User: How does this antibody Fv sit on its target, a bacterial BrnT family toxin?

Target: MKLDGFEWDDGNWPKCAKHSVSKAEIEFVLMHTPMVMPDRSPVTQEARFNAVGVTEQGRHLFVVFTLRPRGEGMRLRPISARYMHEKEIKRYEQ

Starting design: VH: QVQLVQSGAEVKKPGASVKVSCKAFGYTSTNYTIHWVRQAPGQGLEWVGWILFSIGLANYAQKFQGRVTMTRDTSISTAYMELSRLRSDDTAVYYCARQKPGTQILVIWGQGTMVTVSS VL: DIQMTQSPSSVSASVGDRVTIACRASESVKNRLNWYQQRPGKAPQLLIYAASTLQSGVPSRFSGSGSGTDFTLTINSLQPEDFATYYCQQGLKVPVTFGGGTKLEIK

Predicted complex (target, then binder):
């Protein structure tokens, strides 16, 4: 599936941002080759994915998102985003 | 320990398609990004795109939009790059490379696959 | 797109020499600048990432410096196995872009 952009509406913005994370920071991380893994979502809910990546300014971000099909492409719908603590970062940088 | 092993050389005619494979050994996680980079004979490195192996989401360089498709099969730890409507200037060695997590640092490279397009 | 310009395009040097290779980005890439070595007939190999951090197993005669738009790769005390082509690459934004390469020939 080809990445085709992001989905934002009142249902996820600004609600998804924690601790002053910006929309621009979320989009940057998701566009720039984040480490992506499935989230442990309830079986009855839309599948969620966790992304770990670095903002343009060098901060590590943890983003939860879902996939929304659009034509032949795929839009990313962010659900939550936060900066990562140093201990957590080390776990992902292996 | 981690290795990327690519499929063998291909000779194609203009207008055909080619599908190059890249199999990962020594790694059990699917939480990595595979980049594809090509190099024409005597030339530099040109980025083709990336695929997030875990979810199969890909992003392509503008030059290749509409002609390239990147896919993967998690059951055999293999990524694929298919290039269609081949031209003579698509003649190159095609590399797959794995990045460091969360960064665009290409740490592990496959051996390369020569694709020759000639009439 | 961020354009990467390398200089010189080629250099000849003797074993034991100090060699420097320059890389310039068309806009700031912060410290997100990587260097690769490609020996003839081989795949590229990562030498340096984050402008100045040596990849594991890379000899200490290699060093990188710079930030923003101007970067340098230095080889102190050139060895015969160092004849290769060297590429810089910015890792800040997609599309990922490489410099044009610098071919190092040993006299």
């Amino acid at each position: 599936m080809k990445l085709d952009g992001f989905e934002w509406d009142d249902g996820n913005w600004p609600k998804c941002a924690k601790h002053s994370v910006s929309k621009a920071e979320i989009e940057f991380v998701l566009m720039h080759t984040p480490m992506v893994m499935p989230d442990r979502s309830p079986v009855t809910q839309e599948a969620r994915f966790n992304a770990v990546g670095v903002t343009e300014q060098g901060r590590h971000l943890f983003v939860v998102f879902t996939l929304r099909p659009r034509g032949e492409g795929m839009r990313l719908r962010p659900i939550s985003a936060r900066y990562m603590h140093e201990k957590e970062i080390k776990r992902y940088e292996q | 320990q981690v290795q990327l092993v690519q499929s063998g050389a291909e000779v194609k005619k203009p207008g055909a398609s080619v599908k190059v494979s890249c199999k990962a050994f020594g790694y059990t996680s699917t939480n990595y990004t595979i980049h594809w980079v090509r190099q024409a004979p005597g030339q530099g490195l040109e980025w083709v795109g990336w695929i997030l192996f875990s979810i199969g989401l890909a992003n392509y360089a503008q030059k290749f939009q509409g002609r390239v498709t990147m896919t993967r099969d998690t059951s055999i730890s293999t990524a694929y790059m298919e290039l269609s409507r081949l031209r003579s200037d698509d003649t190159a060695v095609y590399y797959c490379a794995r990045q460091k997590p969360g960064t665009q640092i290409l740490v592990i490279w496959g051996q390369g696959t020569m694709v020759t397009v000639s009439s | 797109d961020i354009q990467m310009t390398q200089s010189p395009s080629s250099v000849s040097a003797s074993v034991g020499d100090r060699v420097t290779i320059a890389c310039r980005a068309s806009e700031s890439v912060k410290n997100r600048l990587n260097w690769y070595q490609q020996r003839p007939g081989k795949a590229p190999q990562l030498l340096i990432y984050a402008a100045s951090t040596l990849q594991s197993g890379v000899p200490s005669r290699f060093s990188g410096s710079g930030s923003g738009t101007d970067f340098t790769l230095t080889i102190n005390s050139l060895q015969p196995e160092d004849f290769a082509t060297y590429y810089c690459q910015q890792g800040l934004k997609v599309p990922v872009t490489f410099g044009g390469g610098t071919k190092l020939e040993i006299k």

Model: All structures and binding outcomes here are computed, not measured. Numbering is sequential along each chain.

Heavy CDR-H2 covers a hydrophobic patch: I55 meets target V36, F49 and F65, while heavy G56 and A58 hydrogen bond to the target's N-terminal backbone. Heavy T33, W50, Q99 and Q104 surround target T33. Light V94 lies against target H32, and light R32, L92 and K93 engage target E56.

User: What happens with heavy L52A and L57V?

Model: The variant ranks better and becomes the running best. Heavy A52 only grazes target V36, where leucine rested, and heavy V57 keeps target L3 and M74 but loses M1 and L76. Meanwhile, heavy I55 reaches target L67. Smaller side chains may let the loop settle differently, but neither mutation can be credited alone.

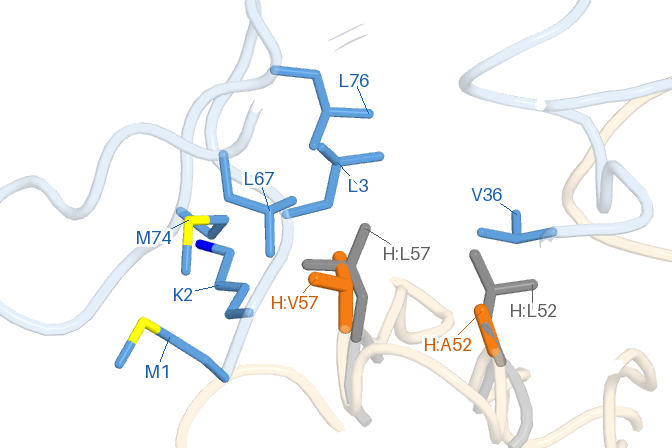
Heavy L52A and L57V near target L3, V36 and M74, with old side chains gray, new ones orange and target residues blue. These views use one predicted model apiece and draw its polar contacts as dashes; the discussion ignores those that don't recur across predictions.

User: And heavy P101I with light V94T?

Model: That is a large predicted loss. Heavy 101 trades target M35 for V52, Y92 and E93, while light 94 loses its backbone hydrogen bond and close fit with target H32. Either removing the rigid proline or introducing polar threonine could be responsible.

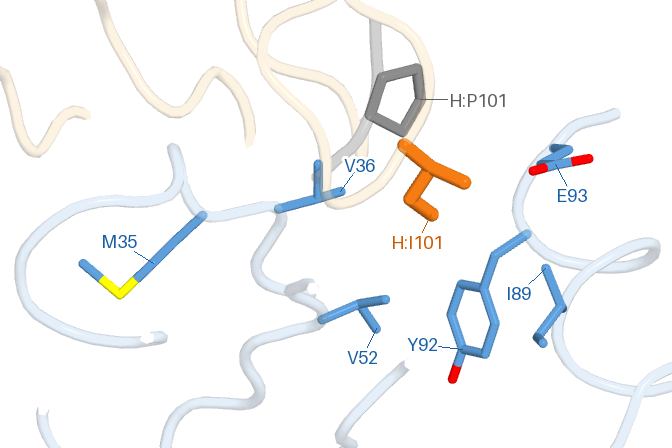
Heavy P101I with target M35, V52, Y92 and E93.

User: How about heavy H35Y and light L92W?

Model: Predicted affinity decreases. Light W92 adds target F28 and V54 to its E56 contact, but heavy Y35 loses histidine's contact with target T33, and heavy W50 also leaves T33. The new aromatic contacts may not repay that central disturbance.

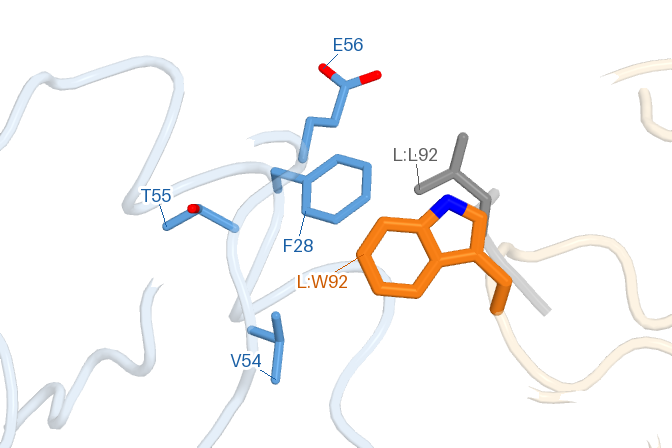
Light L92W with target F28, V54 and E56.

User: What does heavy I55L do?

Model: It ranks worse than the running best. Both isomers touch target V36, F49, F65 and L67, though heavy W50 loses target L3 and light K30 loses target E56. Where the side chain branches may matter as well as its hydrophobicity.

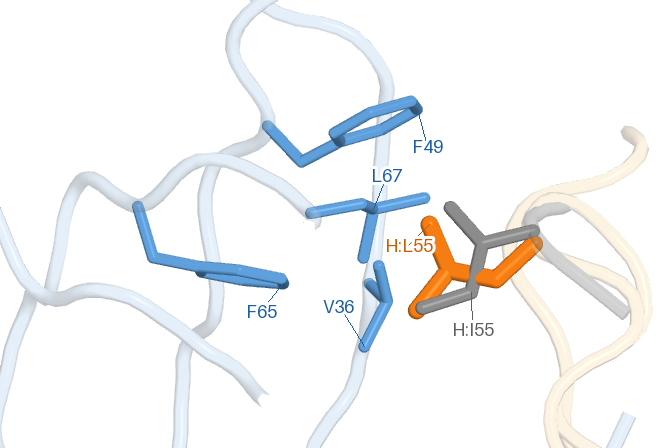
Heavy I55L among target V36, F49, F65 and L67.

User: What about heavy A52E with light R32Q?

Model: The pair is predicted to weaken binding. Heavy E52 makes fuller contact with target V36, but light Q32 loses arginine's hydrogen bonds to the backbone of target T55 and E56. Glutamine's shorter reach and a charge beside a nonpolar residue are both plausible costs.

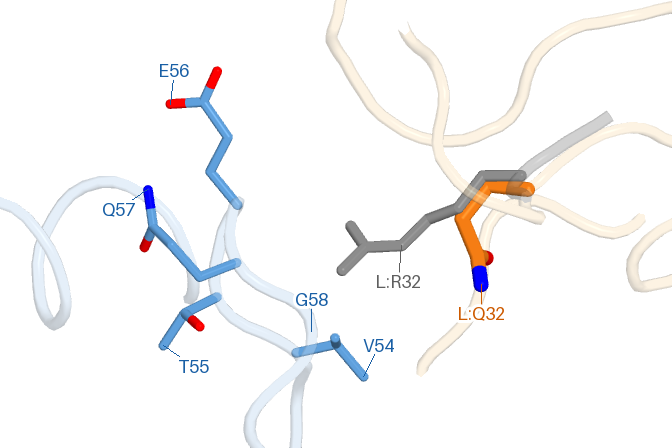
Light R32Q beside target T55 and E56.

User: And heavy A58V?

Model: This mutation gives a predicted loss. Valine keeps the backbone hydrogen bond with target M1 and touches K2, but loses the bond with L3. Its extra bulk may disturb the pairing of the backbones.

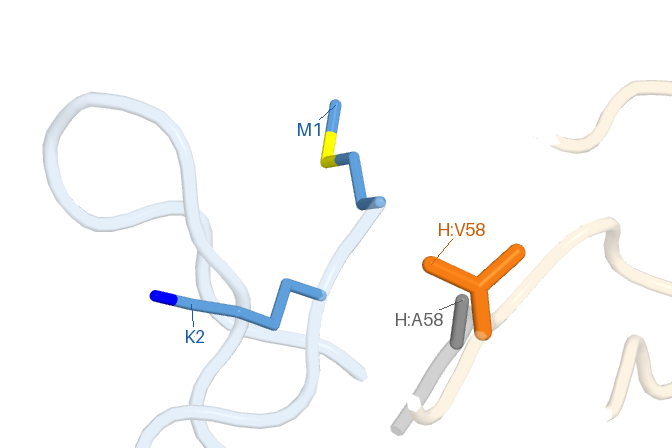
Heavy A58V next to target M1 and K2.

User: How does heavy I55Y fare?

Model: It ranks worse. Tyrosine meets the same hydrophobic residues as isoleucine, but heavy T33 loses its hydrogen bond to target P34, and heavy H35 leaves target T33. As with leucine, a different shape here seems to unsettle contacts elsewhere.

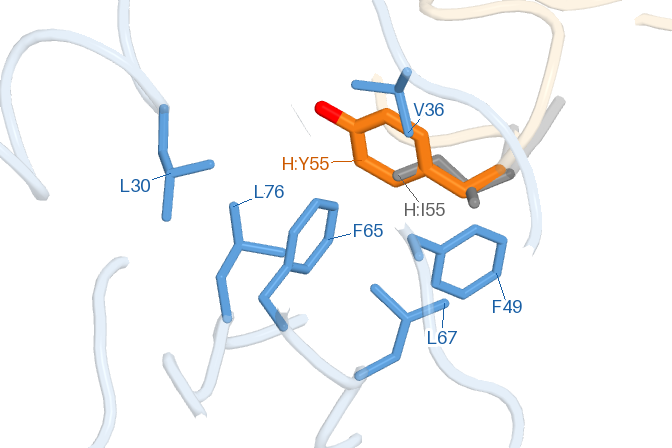
Heavy I55Y among target V36, F49, F65 and L67.

User: What comes of heavy G56R with light V94A?

Model: Predicted affinity decreases sharply. Both positions keep their backbone hydrogen bonds, heavy 56 to target M1 and light 94 to target H32, but alanine no longer nestles against H32. That echoes the light V94T variant, although replacing a flexible glycine could also strain CDR-H2.

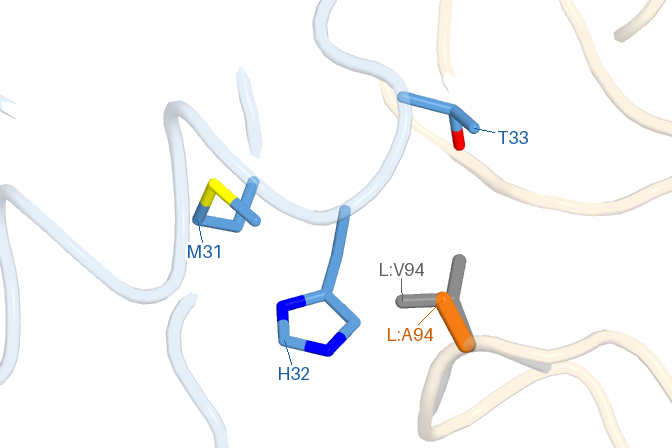
Light V94A beside target M31, H32 and T33.

User: What about heavy Q104R?

Model: It is predicted to strengthen binding and joins the running best. Glutamine simply rested against target T33. Arginine contacts both H32 and T33, hydrogen bonding to T33 and to the backbone of H32. Its length and hydrogen bond donors probably suit this loop, outweighing a bond lost between light R32 and target E56.

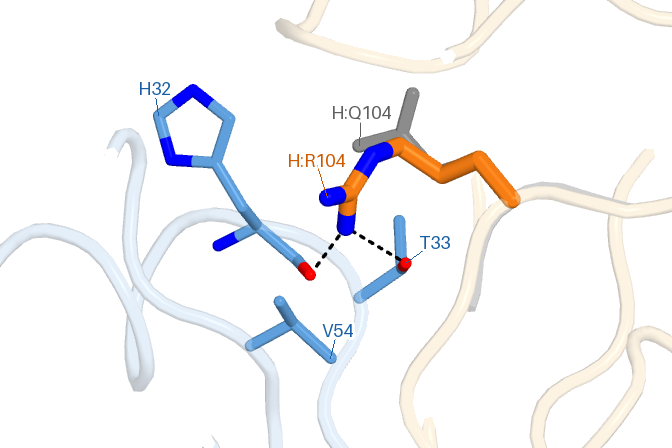
Heavy Q104R with target H32, T33 and V54.

User: And heavy V57L with heavy G102I?

Model: This is a predicted gain, and both mutations carry forward. Heavy 57 returns to leucine, recovering target M1 and L76 while giving up M74. Where glycine only skimmed the surface, heavy I102 lies against target V52, G53, H60 and E93. Filling that space plausibly helps, though the two effects cannot be separated.

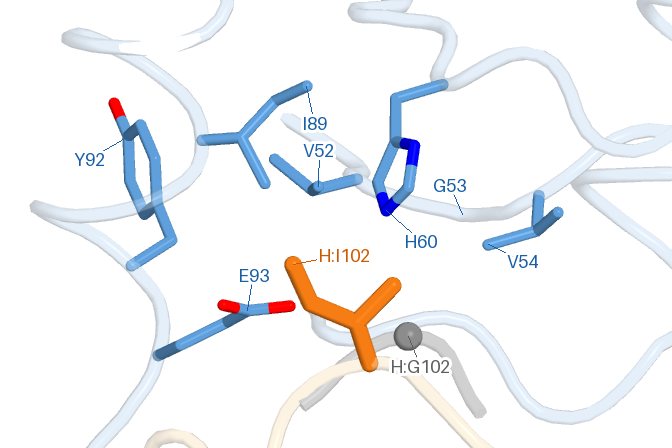
Heavy G102I with target V52, G53, H60 and E93.

User: How do heavy P101W and light L92R compare?

Model: They rank about the same, so the running best stands. Proline touched target E93; tryptophan also reaches M35, H60, Y92 and Q94, and bonds to the Y92 backbone. Light R92 turns a contact with target E56 into a salt bridge. However, heavy T33 and H35 lose their hold around target T33, which may cancel these additions.

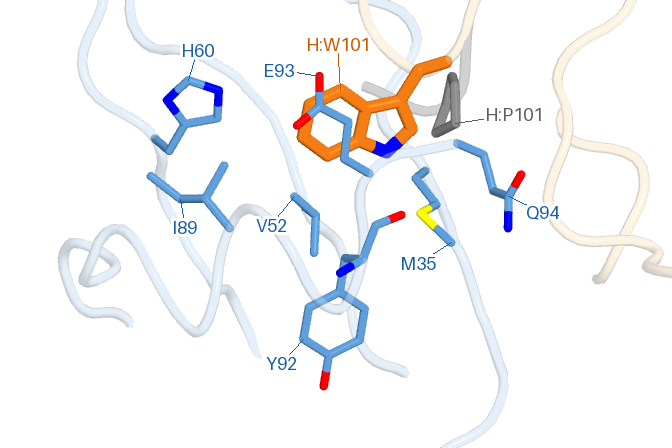
Heavy P101W with target M35, H60, Y92, E93 and Q94.

User: What does heavy N31S change?

Model: Predicted affinity is essentially unchanged, and asparagine stays. The shorter serine keeps target M35 but loses M37, suggesting that the M37 contact contributes little.

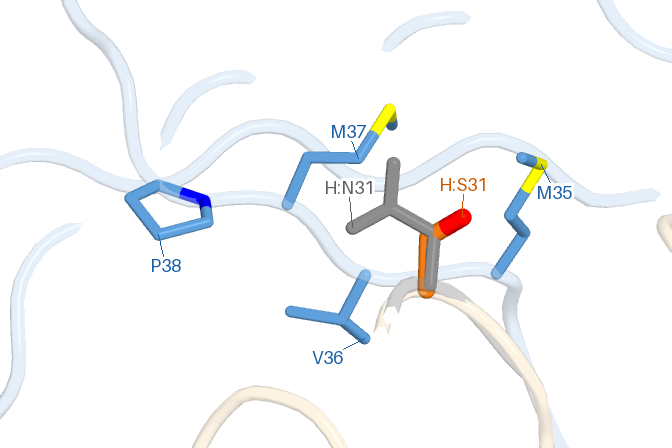
Heavy N31S near target M35 and M37.

User: And heavy G56M with heavy A58F?

Model: The variant ranks worse. Neither position keeps a stable target contact, so their backbone hydrogen bonds with target M1 and L3 disappear. Bulky side chains probably prevent the close approach those bonds require.

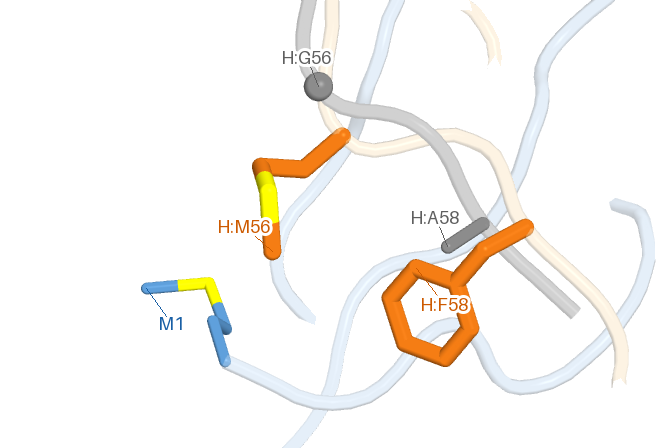
Heavy G56M and A58F with target M1.

User: What about light K93L?

Model: There is no clear predicted gain or loss, and lysine remains. Leucine keeps target F28 but gives up the salt bridge with E56. That charge pair may add little, as is common when water competes for the charges.

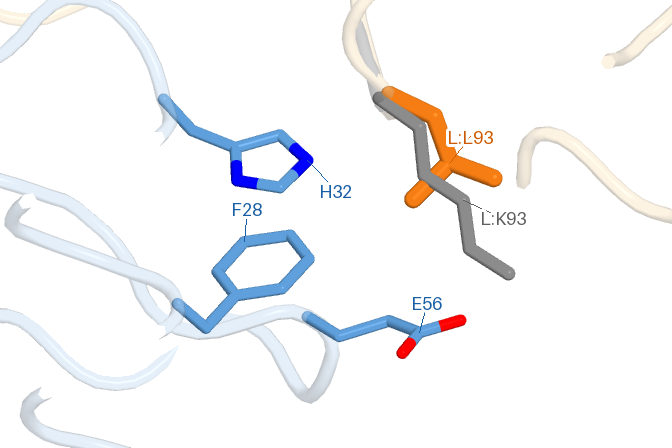
Light K93L with target F28, H32 and E56.

User: How does heavy I102Y with light V94L do?

Model: It ranks about level with the running best and is not kept. Heavy Y102 loses target E93 but adds P34, V54 and a hydrogen bond to H60. Light L94 preserves valine's interactions with target H32 and adds T33. The larger residues appear tolerated together, without a net benefit.

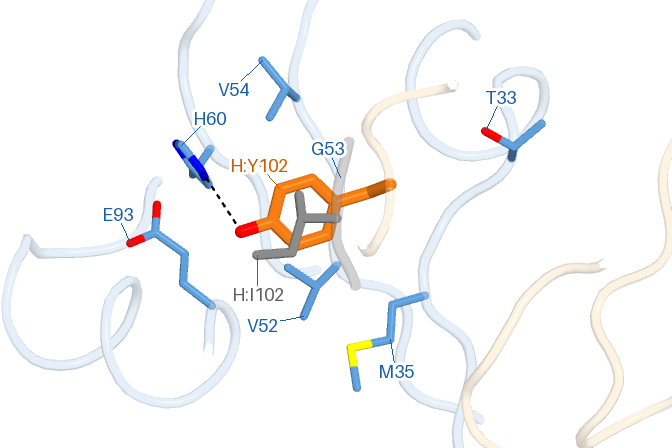
Heavy I102Y with target V52, G53, V54 and H60.

User: Which design ranks best overall?

Model: The one carrying heavy L52A, G102I and Q104R, with heavy 57 back at leucine. It ranks far better than the start, and its interface is confidently predicted.

Final design: VH: QVQLVQSGAEVKKPGASVKVSCKAFGYTSTNYTIHWVRQAPGQGLEWVGWIAFSIGLANYAQKFQGRVTMTRDTSISTAYMELSRLRSDDTAVYYCARQKPITRILVIWGQGTMVTVSS VL: DIQMTQSPSSVSASVGDRVTIACRASESVKNRLNWYQQRPGKAPQLLIYAASTLQSGVPSRFSGSGSGTDFTLTINSLQPEDFATYYCQQGLKVPVTFGGGTKLEIK

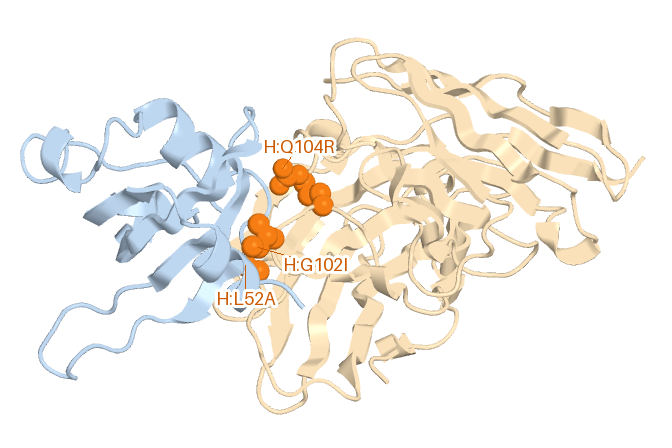
The whole final complex, with the target pale blue, the binder pale orange and side chains that differ from the start as orange spheres.

User: What does this target want from a binder?

Model: The predictions favor a close hold on target H32 and T33. Arginine at heavy 104 is the only individually isolated predicted gain, supplying hydrogen bonds alongside heavy Q99. Light 94 appears to need a nonpolar side chain large enough to rest against target H32, such as valine or leucine. Both large predicted losses include threonine or alanine there, though each comes with another mutation.

On the hydrophobic patch around target V36 and F49, heavy 55 favors isoleucine over leucine or tyrosine. Small residues at heavy 56 and 58 seem best for pairing with the target's N-terminal backbone. Alanine at heavy 52 and a substantial side chain at heavy 102, facing target V52 and H60, are also favored, on evidence from paired mutations.

Heavy 31 and light 93 look more permissive. The predictions argue against bulk at heavy 58 and, less directly, against losing the hydrogen bonding of light R32. Extra contacts elsewhere bring no predicted gain in the variants where heavy T33, H35 or W50 pulls away from target T33.